A binder for the kringle domain of human hepatocyte growth factor has to match a chemically mixed surface. Acidic side chains lie beside tryptophan and tyrosine rings, with nonpolar helical residues and a proline-bearing loop nearby. Covering oily groups is generally favorable, but taking water away from charged ones has a cost.

Target sequence: CYRGNGKNYMGNLSQTRSGLTCSMWDKNMEDLHRHIFWEPDASKLNENYCRNPDDDAHGPWCYTGNPLIPWDYCPISRC

Starting design, a three-helix minibinder of 71 residues: SELEERVMMLMAVLARALDKGMYEDFEFIKELAAELRDIYDNSNYVFTDDERALAERIFAEVEQKDRELAQ

Predicted structure:
């Protein structure tokens, strides 16, 4: 489960609610995410785990590598 | 390949930013969209039909937002 918006979620779920496997977080994204998300700590973005770097009100999410659903939320319940 | 990885990264990040209305640094968004446009127009990367549709949606949404901000 996650608390608040899940900004501190550090679990290992790697599948979206739509059943897609999350893509790996790319270290080359760090500068992109810093400019867009204003989030300086890309170290939270590891492996292909669901994360919430931009404090989305609906919880952790990931990129999918699928152009039909380029990103989606993960099926993680609030605590 | 590096180009394939870059294309997927650009489209994914741009799609997320546009879907969530993350326009605080819109000039940076436009720079990324311009890079994607250059790849789309000038490279040997072959977009699938689904990838093409996403890229064109990104271009249209960025252009629309640019027009809105120019008012």
């Amino acid at each position: 489960c996650y608390r608040g918006n899940g900004k501190n979620y550090m679990g290992n779920l790697s599948q979206t609610r739509s059943g897609l496997t999350c893509s790996m977080w790319d270290k080359n994204m760090e500068d992109l995410h810093r400019h867009i998300f204003w989030e300086p700590d890309a170290s939270k973005l590891n492996e292909n785990y669901c994360r919430n770097p931009d404090d989305d009100a609906h919880g952790p999410w990931c990129y999918t590598g699928n152009p039909l659903i380029p990103w989606d939320y993960c099926p993680i319940s609030r605590c | 390949s590096e180009l394939e990885e870059r294309v997927m990264m650009l489209m994914a990040v741009l799609a997320r930013a546009l879907d969530k209305g993350m326009y605080e640094d819109f000039e940076f968004i436009k720079e990324l969209a311009a890079e994607l446009r250059d790849i789309y127009d000038n490279s040997n990367y072959v977009f699938t039909d689904d990838e093409r549709a996403l890229a064109e949606r990104i271009f249209a949404e960025v252009e629309q937002k640019d027009r809105e901000l120019a008012q």

Every structure here, and every verdict on whether binding rises, falls or holds, is computed rather than measured. Each variant is made from the working design, the best so far, which is initially the starting design. Mutations are always in the binder and are carried forward only where stated.

The first variant combines Ala12→Met, Phe28→Gln and Leu54→Tyr, one in each helix. Ala12 rests on target Tyr63, Phe28 on target Leu32, His35 and Ile36, and Leu54 on target Pro67 and Pro70. The variant is predicted to be neither stronger nor weaker than the working design. Met12 adds target Gly65 and Pro70, while Gln28 only grazes the target and Tyr54 loses target Pro67. Gains and losses may cancel.

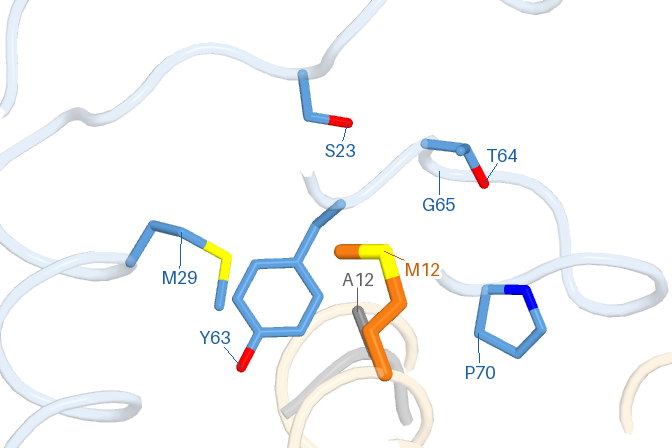
Ala12→Met is shown with the old side chain gray, the new one orange, and target residues, including Tyr63, Gly65 and Pro70, blue. In every panel, a dashed line is a polar contact in that particular model; only those that persist from model to model count as bonds in the text.

Next come Met9→Glu in helix 1 and Met22→Leu and Asp25→Asn in the following loop. Met9 touches target Asn28, Met29 and Leu32; Met22 touches target Ile36, Phe37 and Asp54; Asp25 brushes target His35 and Trp38. In this binder, the mutations do not appreciably alter predicted binding. Glu9 hydrogen-bonds to target Asn28 but approaches target Asp26, whose like charge may offset the benefit. Leu22 loses target Ile36, and Asn25 hydrogen-bonds to the backbone of target His35.

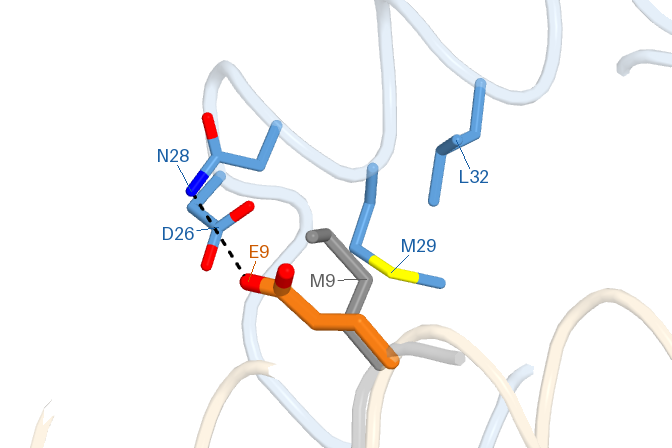
Met9→Glu is shown with target Asp26, Asn28, Met29 and Leu32.

Met9→Leu and Met22→Asn replace the same methionines, which lie against the target's Met29 and Phe37 regions respectively. The substitutions are neutral with respect to computed affinity. Leu9 keeps the methionine's partners, whereas Asn22 retains only target Phe37, suggesting that the wider reach of Met22 is dispensable.

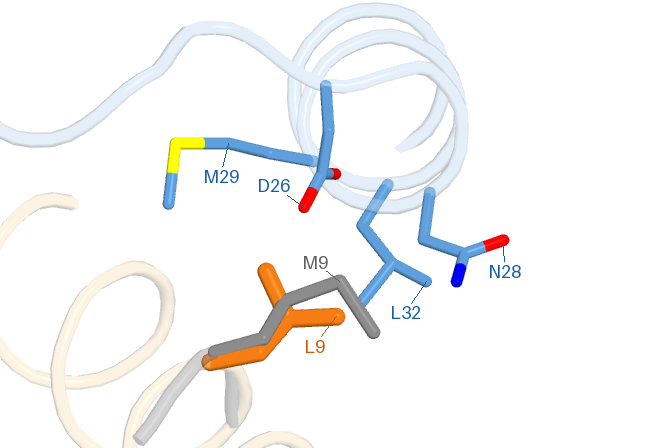
Met9→Leu appears beside target Asn28, Met29 and Leu32.

Val13→Arg in helix 1 and Phe28→Trp in helix 2 enlarge two residues that share target Leu32. The variant is expected to bind about as well as the working design. Arg13 forms a salt bridge with target Glu39, and Trp28 hydrogen-bonds to target His35. However, binder Met9 loses its packing, so the larger side chains may simply trade one set of contacts for another.

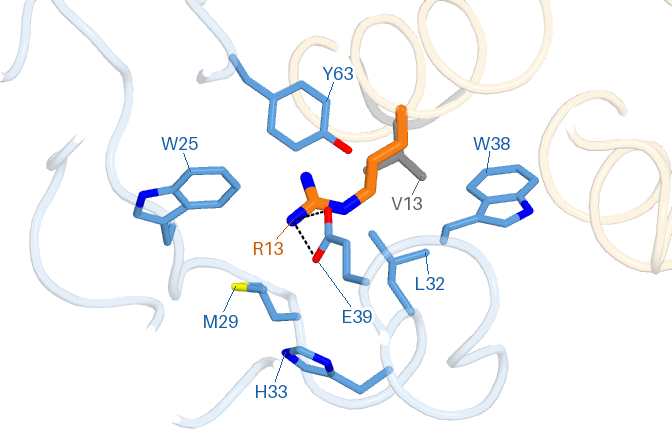
Val13→Arg is drawn with target Leu32, Trp38, Glu39 and Tyr63.

Val13→Ile, over target Leu32, is paired with Arg16→Trp one turn along helix 1. Arg16 forms salt bridges with target Asp54 and Asp56 while lying against target Trp61, Tyr63 and Trp71. In this binder, the pair slightly reduces predicted binding. Both new residues touch more of the target, and Trp16 keeps the aromatic partners, but the arginine's salt bridges disappear. Extra packing probably repays only part of that loss.

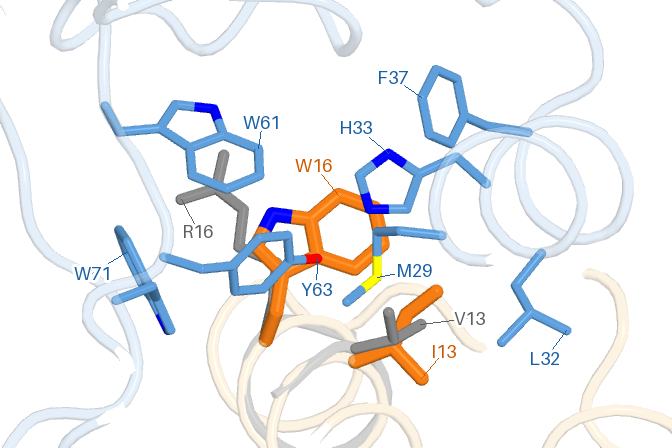
Arg16→Trp and Val13→Ile appear with target Leu32, His33, Phe37, Trp61, Tyr63 and Trp71.

Met9→Phe and Val13→Tyr put rings at two helix 1 positions that touch target Leu32. The substitutions leave modelled affinity essentially unchanged. Each ring keeps its predecessor's partners and adds none, so this patch seems to accept bulk without rewarding it.

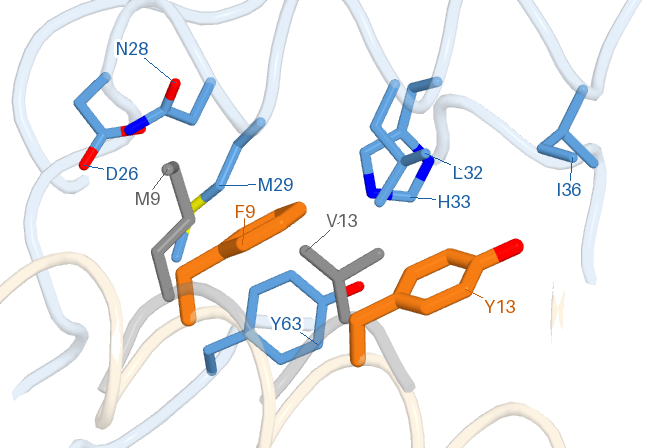
Met9→Phe and Val13→Tyr are shown near target Asn28, Met29 and Leu32.

Glu4→Arg, Asp19→Gln and Glu51→Arg replace three acids. In helix 1, Glu4 has no lasting target contact and Asp19 hydrogen-bonds to target Trp71; in helix 3, Glu51 touches target Pro67. This variant is predicted to be the weaker binder. Gln19 and Arg51 preserve those interactions and Arg4 makes none, so the contacts do not explain the decline.

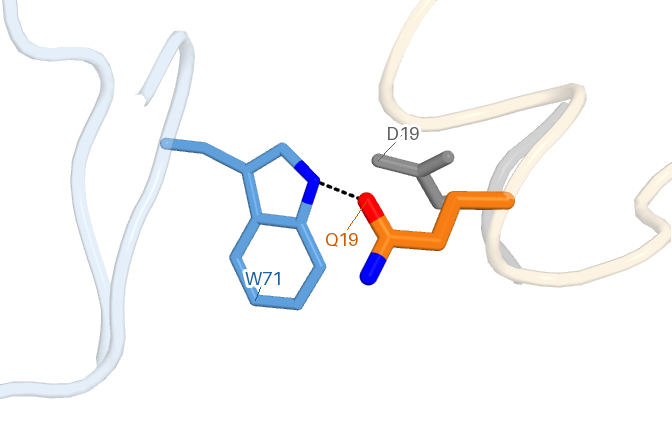
Asp19→Gln is drawn beside target Trp71.

Lys20→Asn comes with Leu54→Ile. Lys20, in helix 1, forms a salt bridge with target Asp56, lies along target Trp71 and hydrogen-bonds to target Tyr73, while Leu54 spans target Pro67 and Pro70. In this binder, the mutations greatly reduce predicted binding. Asn20 manages only a hydrogen bond to target Asp56, and Ile54 loses target Pro70. Losing lysine's charge and reach is a likely cause, although poorer packing on the proline loop may contribute.

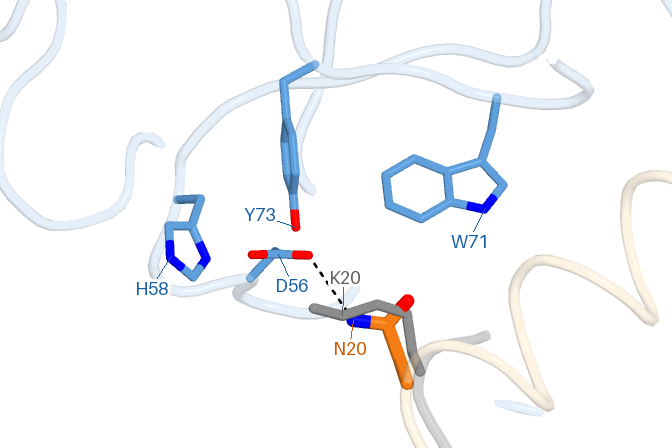
Lys20→Asn appears with target Asp56, His58, Trp71 and Tyr73.

Met9→Leu and Met22→Leu return to the methionines beside target Met29 and Phe37. The substitutions are neutral for predicted affinity. Leu9 keeps the same partners, and Leu22 holds target Ile36 and Phe37 but not Asp54. Leucine appears to be an adequate nonpolar replacement at both positions.

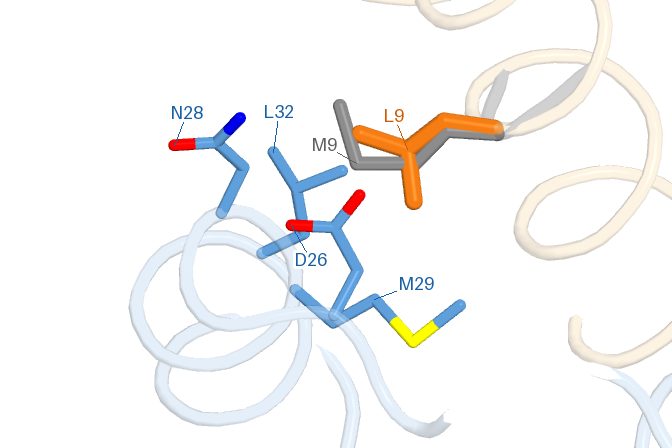
Met9→Leu is shown with target Asp26, Asn28, Met29 and Leu32.

Ala17→Ile in helix 1 joins Met22→Leu and Asp25→Asn. Ala17 scarcely reaches target Ile36, Met22 covers target Ile36, Phe37 and Asp54, and Asp25 skims target His35 and Trp38. The variant is computed to be the slightly stronger binder and becomes the working design. Ile17 settles against target Ile36, which Leu22 gives up, and Asn25 hydrogen-bonds to the backbone of target His35. The two loop mutations were neutral alongside Met9→Glu, which points toward Ile17 without isolating it.

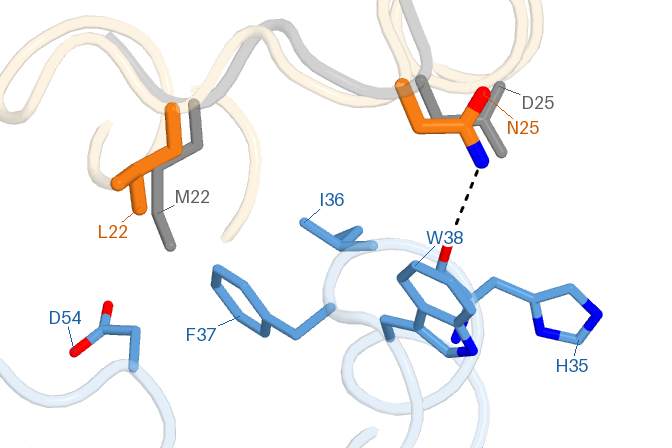
Met22→Leu and Asp25→Asn appear with target His35, Ile36, Phe37, Trp38 and Asp54.

Met9→Glu is now combined with Asp49→Pro. Met9 touches target Asn28, Met29 and Leu32, while Asp49 in helix 3 has no regular target partner. In this binder, the pair makes little difference to predicted binding. Glu9 again gains a hydrogen bond to target Asn28 while nearing target Asp26 and leaving Leu32, plausibly an even exchange. Pro49 stays off the interface, and binder Asn25 loses its backbone hydrogen bond.

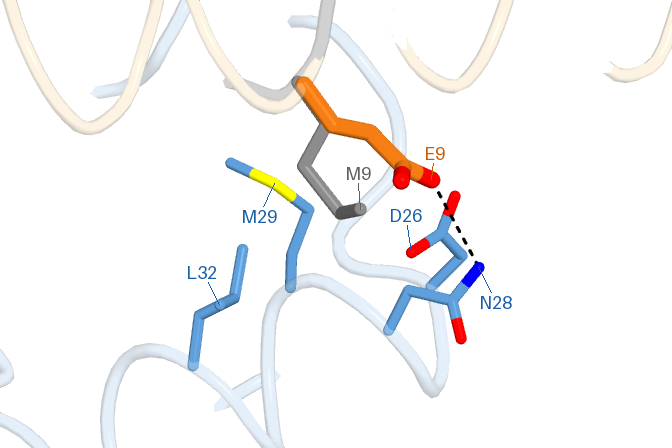
Met9→Glu is drawn among target Asp26, Asn28, Met29 and Leu32.

Thr48→Ser, in the loop before helix 3, and Ala60→Arg, within that helix, change residues without persistent target contacts. The substitutions slightly enhance predicted affinity, and both enter the working design. Neither new side chain engages the target, so the contacts offer no explanation.

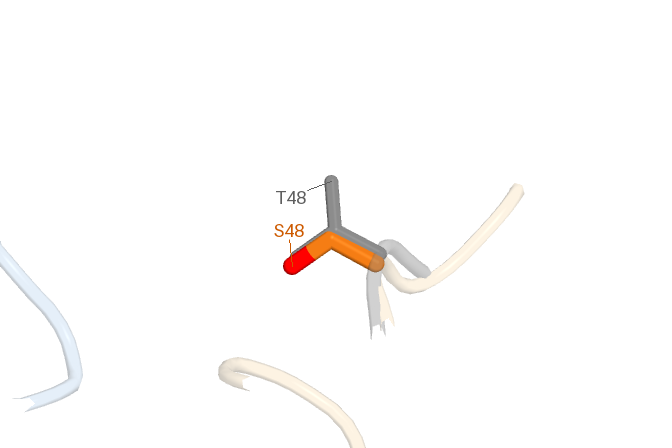
Thr48→Ser is shown with no target residue close enough to draw.

Ala15→Glu and Arg16→Val alter neighbors in helix 1. Ala15 touches target Pro70, and Arg16 links target Asp54 and Asp56 beside the aromatic rings. The variant is predicted to be by far the weaker binder. Glu15 still meets target Pro70 and Val16 still meets the rings, but the arginine's salt bridges are gone, as is the hydrogen bond from binder Lys20 to target Tyr73. Valine probably compensates less than tryptophan did, and adding an acid near an acidic site may compound the loss.

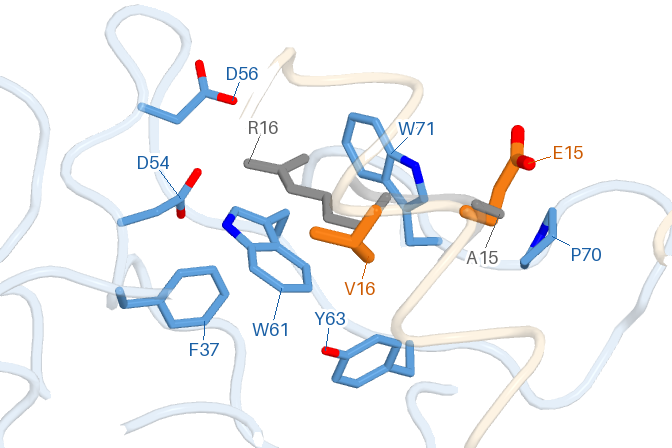
Arg16→Val and Ala15→Glu appear with target Asp54, Asp56, Trp61, Tyr63, Pro70 and Trp71.

Glu4→Arg in helix 1 accompanies Asp49→Pro and Gln64→Glu in helix 3, all at positions outside the interface. In this binder, the mutations boost predicted binding, and all three are carried forward. No new target contact accounts for the gain. Glu4→Arg also belonged to a weaker variant, a reminder that a group's outcome cannot be assigned to each member.

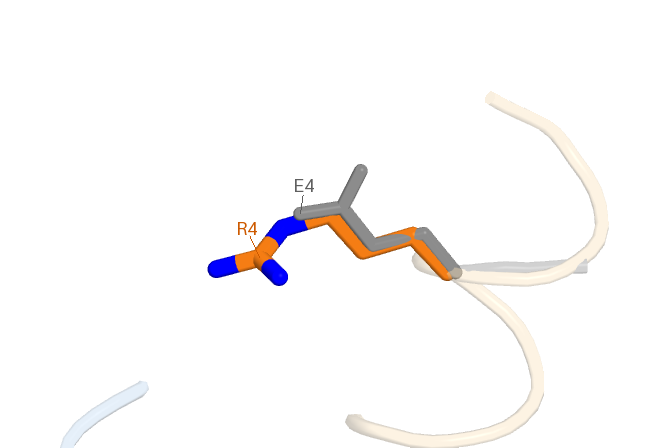
Glu4→Arg is shown without target residues, none being near enough.

Glu2→Met near the start of helix 1 and Glu63→Pro in helix 3 remove acids that have no sustained contact with the target. The substitutions enhance computed affinity and join the working design. Neither replacement gains a target partner, and binder Leu22 loses target Asp54, so the contacts leave the result unexplained. Proline usually disrupts a helix, which makes this a poor basis for a general rule.

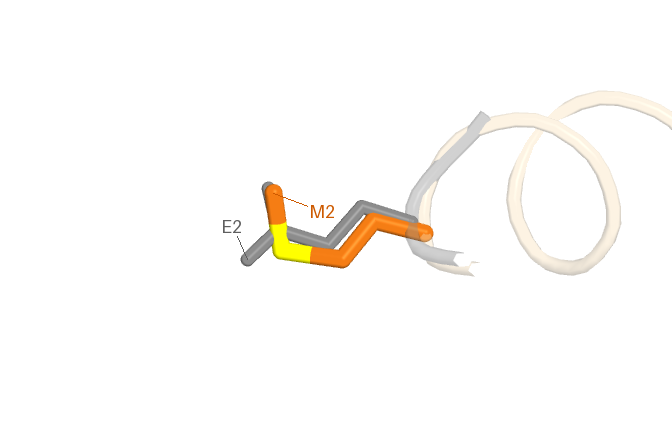
Glu2→Met is pictured with no target residue in drawing range.

Arg16→Glu, Phe28→His and Glu51→Val affect all three helices. Arg16 pairs with target Asp54 and Asp56, Phe28 covers target Leu32, His35 and Ile36, and Glu51 touches target Pro67. The variant is predicted to be much weaker than the working design. It cannot be placed reliably on the target, so its contacts are unknown. Repulsion between Glu16 and the target aspartates is a reasonable suspect, though the other mutations may share the blame.

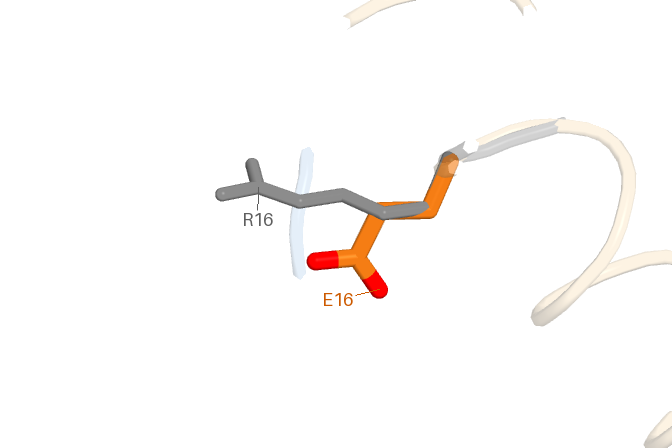
Arg16→Glu is shown with the old binder laid onto the new pose and no target residue close enough to draw.

Met9→Ser and Phe28→Gln put polar groups in place of two side chains that cover the target's helical patch around Leu32. In this binder, they leave expected binding about the same. Ser9 hydrogen-bonds to target Asn28 and touches target Met29, while Gln28 keeps target His35. Binder Glu5 and Arg6 also gain hydrogen bonds with target Asn28, perhaps making up for the lost packing.

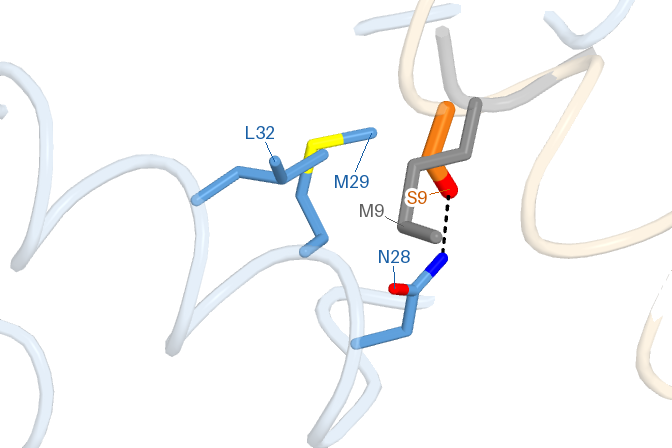
Met9→Ser appears beside target Asn28, Met29 and Leu32.

The best design overall carries Glu2→Met, Glu4→Arg, Ala17→Ile, Met22→Leu, Asp25→Asn, Thr48→Ser, Asp49→Pro, Ala60→Arg, Glu63→Pro and Gln64→Glu. It is predicted to bind far better than the starting design, and its interface is modelled with confidence.

Final sequence: SMLRERVMMLMAVLARILDKGLYENFEFIKELAAELRDIYDNSNYVFSPDERALAERIFREVPEKDRELAQ

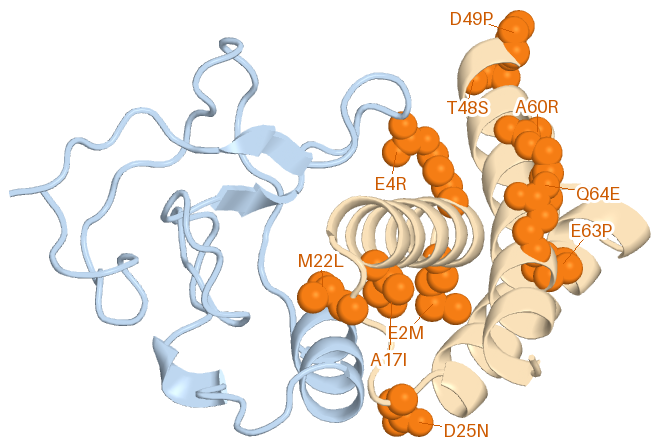
The final complex shows the target in pale blue and the binder in pale orange, with side chains that differ from the start as orange spheres.

The predictions favor long, positively charged side chains at binder positions 16 and 20. Arg16 and Lys20 reach the target's aspartates while lying against its aromatic rings, matching both kinds of chemistry at once. Around them, binder Ala12 meets target Tyr63, Asp19 hydrogen-bonds to target Trp71, and binder Ala15, Asp50, Glu51 and Leu54 cover the target's proline loop. The favored design also has a nonpolar residue at 17 against target Ile36 and an amide at 25 for the backbone of target His35.

Binder positions 9, 13, 22 and 28 accept varied side chains with little predicted change. Much of the computed gain comes from outside the interface and may not transfer to another scaffold. The changes to avoid are removing or reversing the charge at 16 and shortening Lys20 to a neutral residue, with caution also due for an acid at 15 or reduced packing at 54. None of these was tested alone, but every variant that gives up Arg16 or Lys20 is predicted to bind more weakly.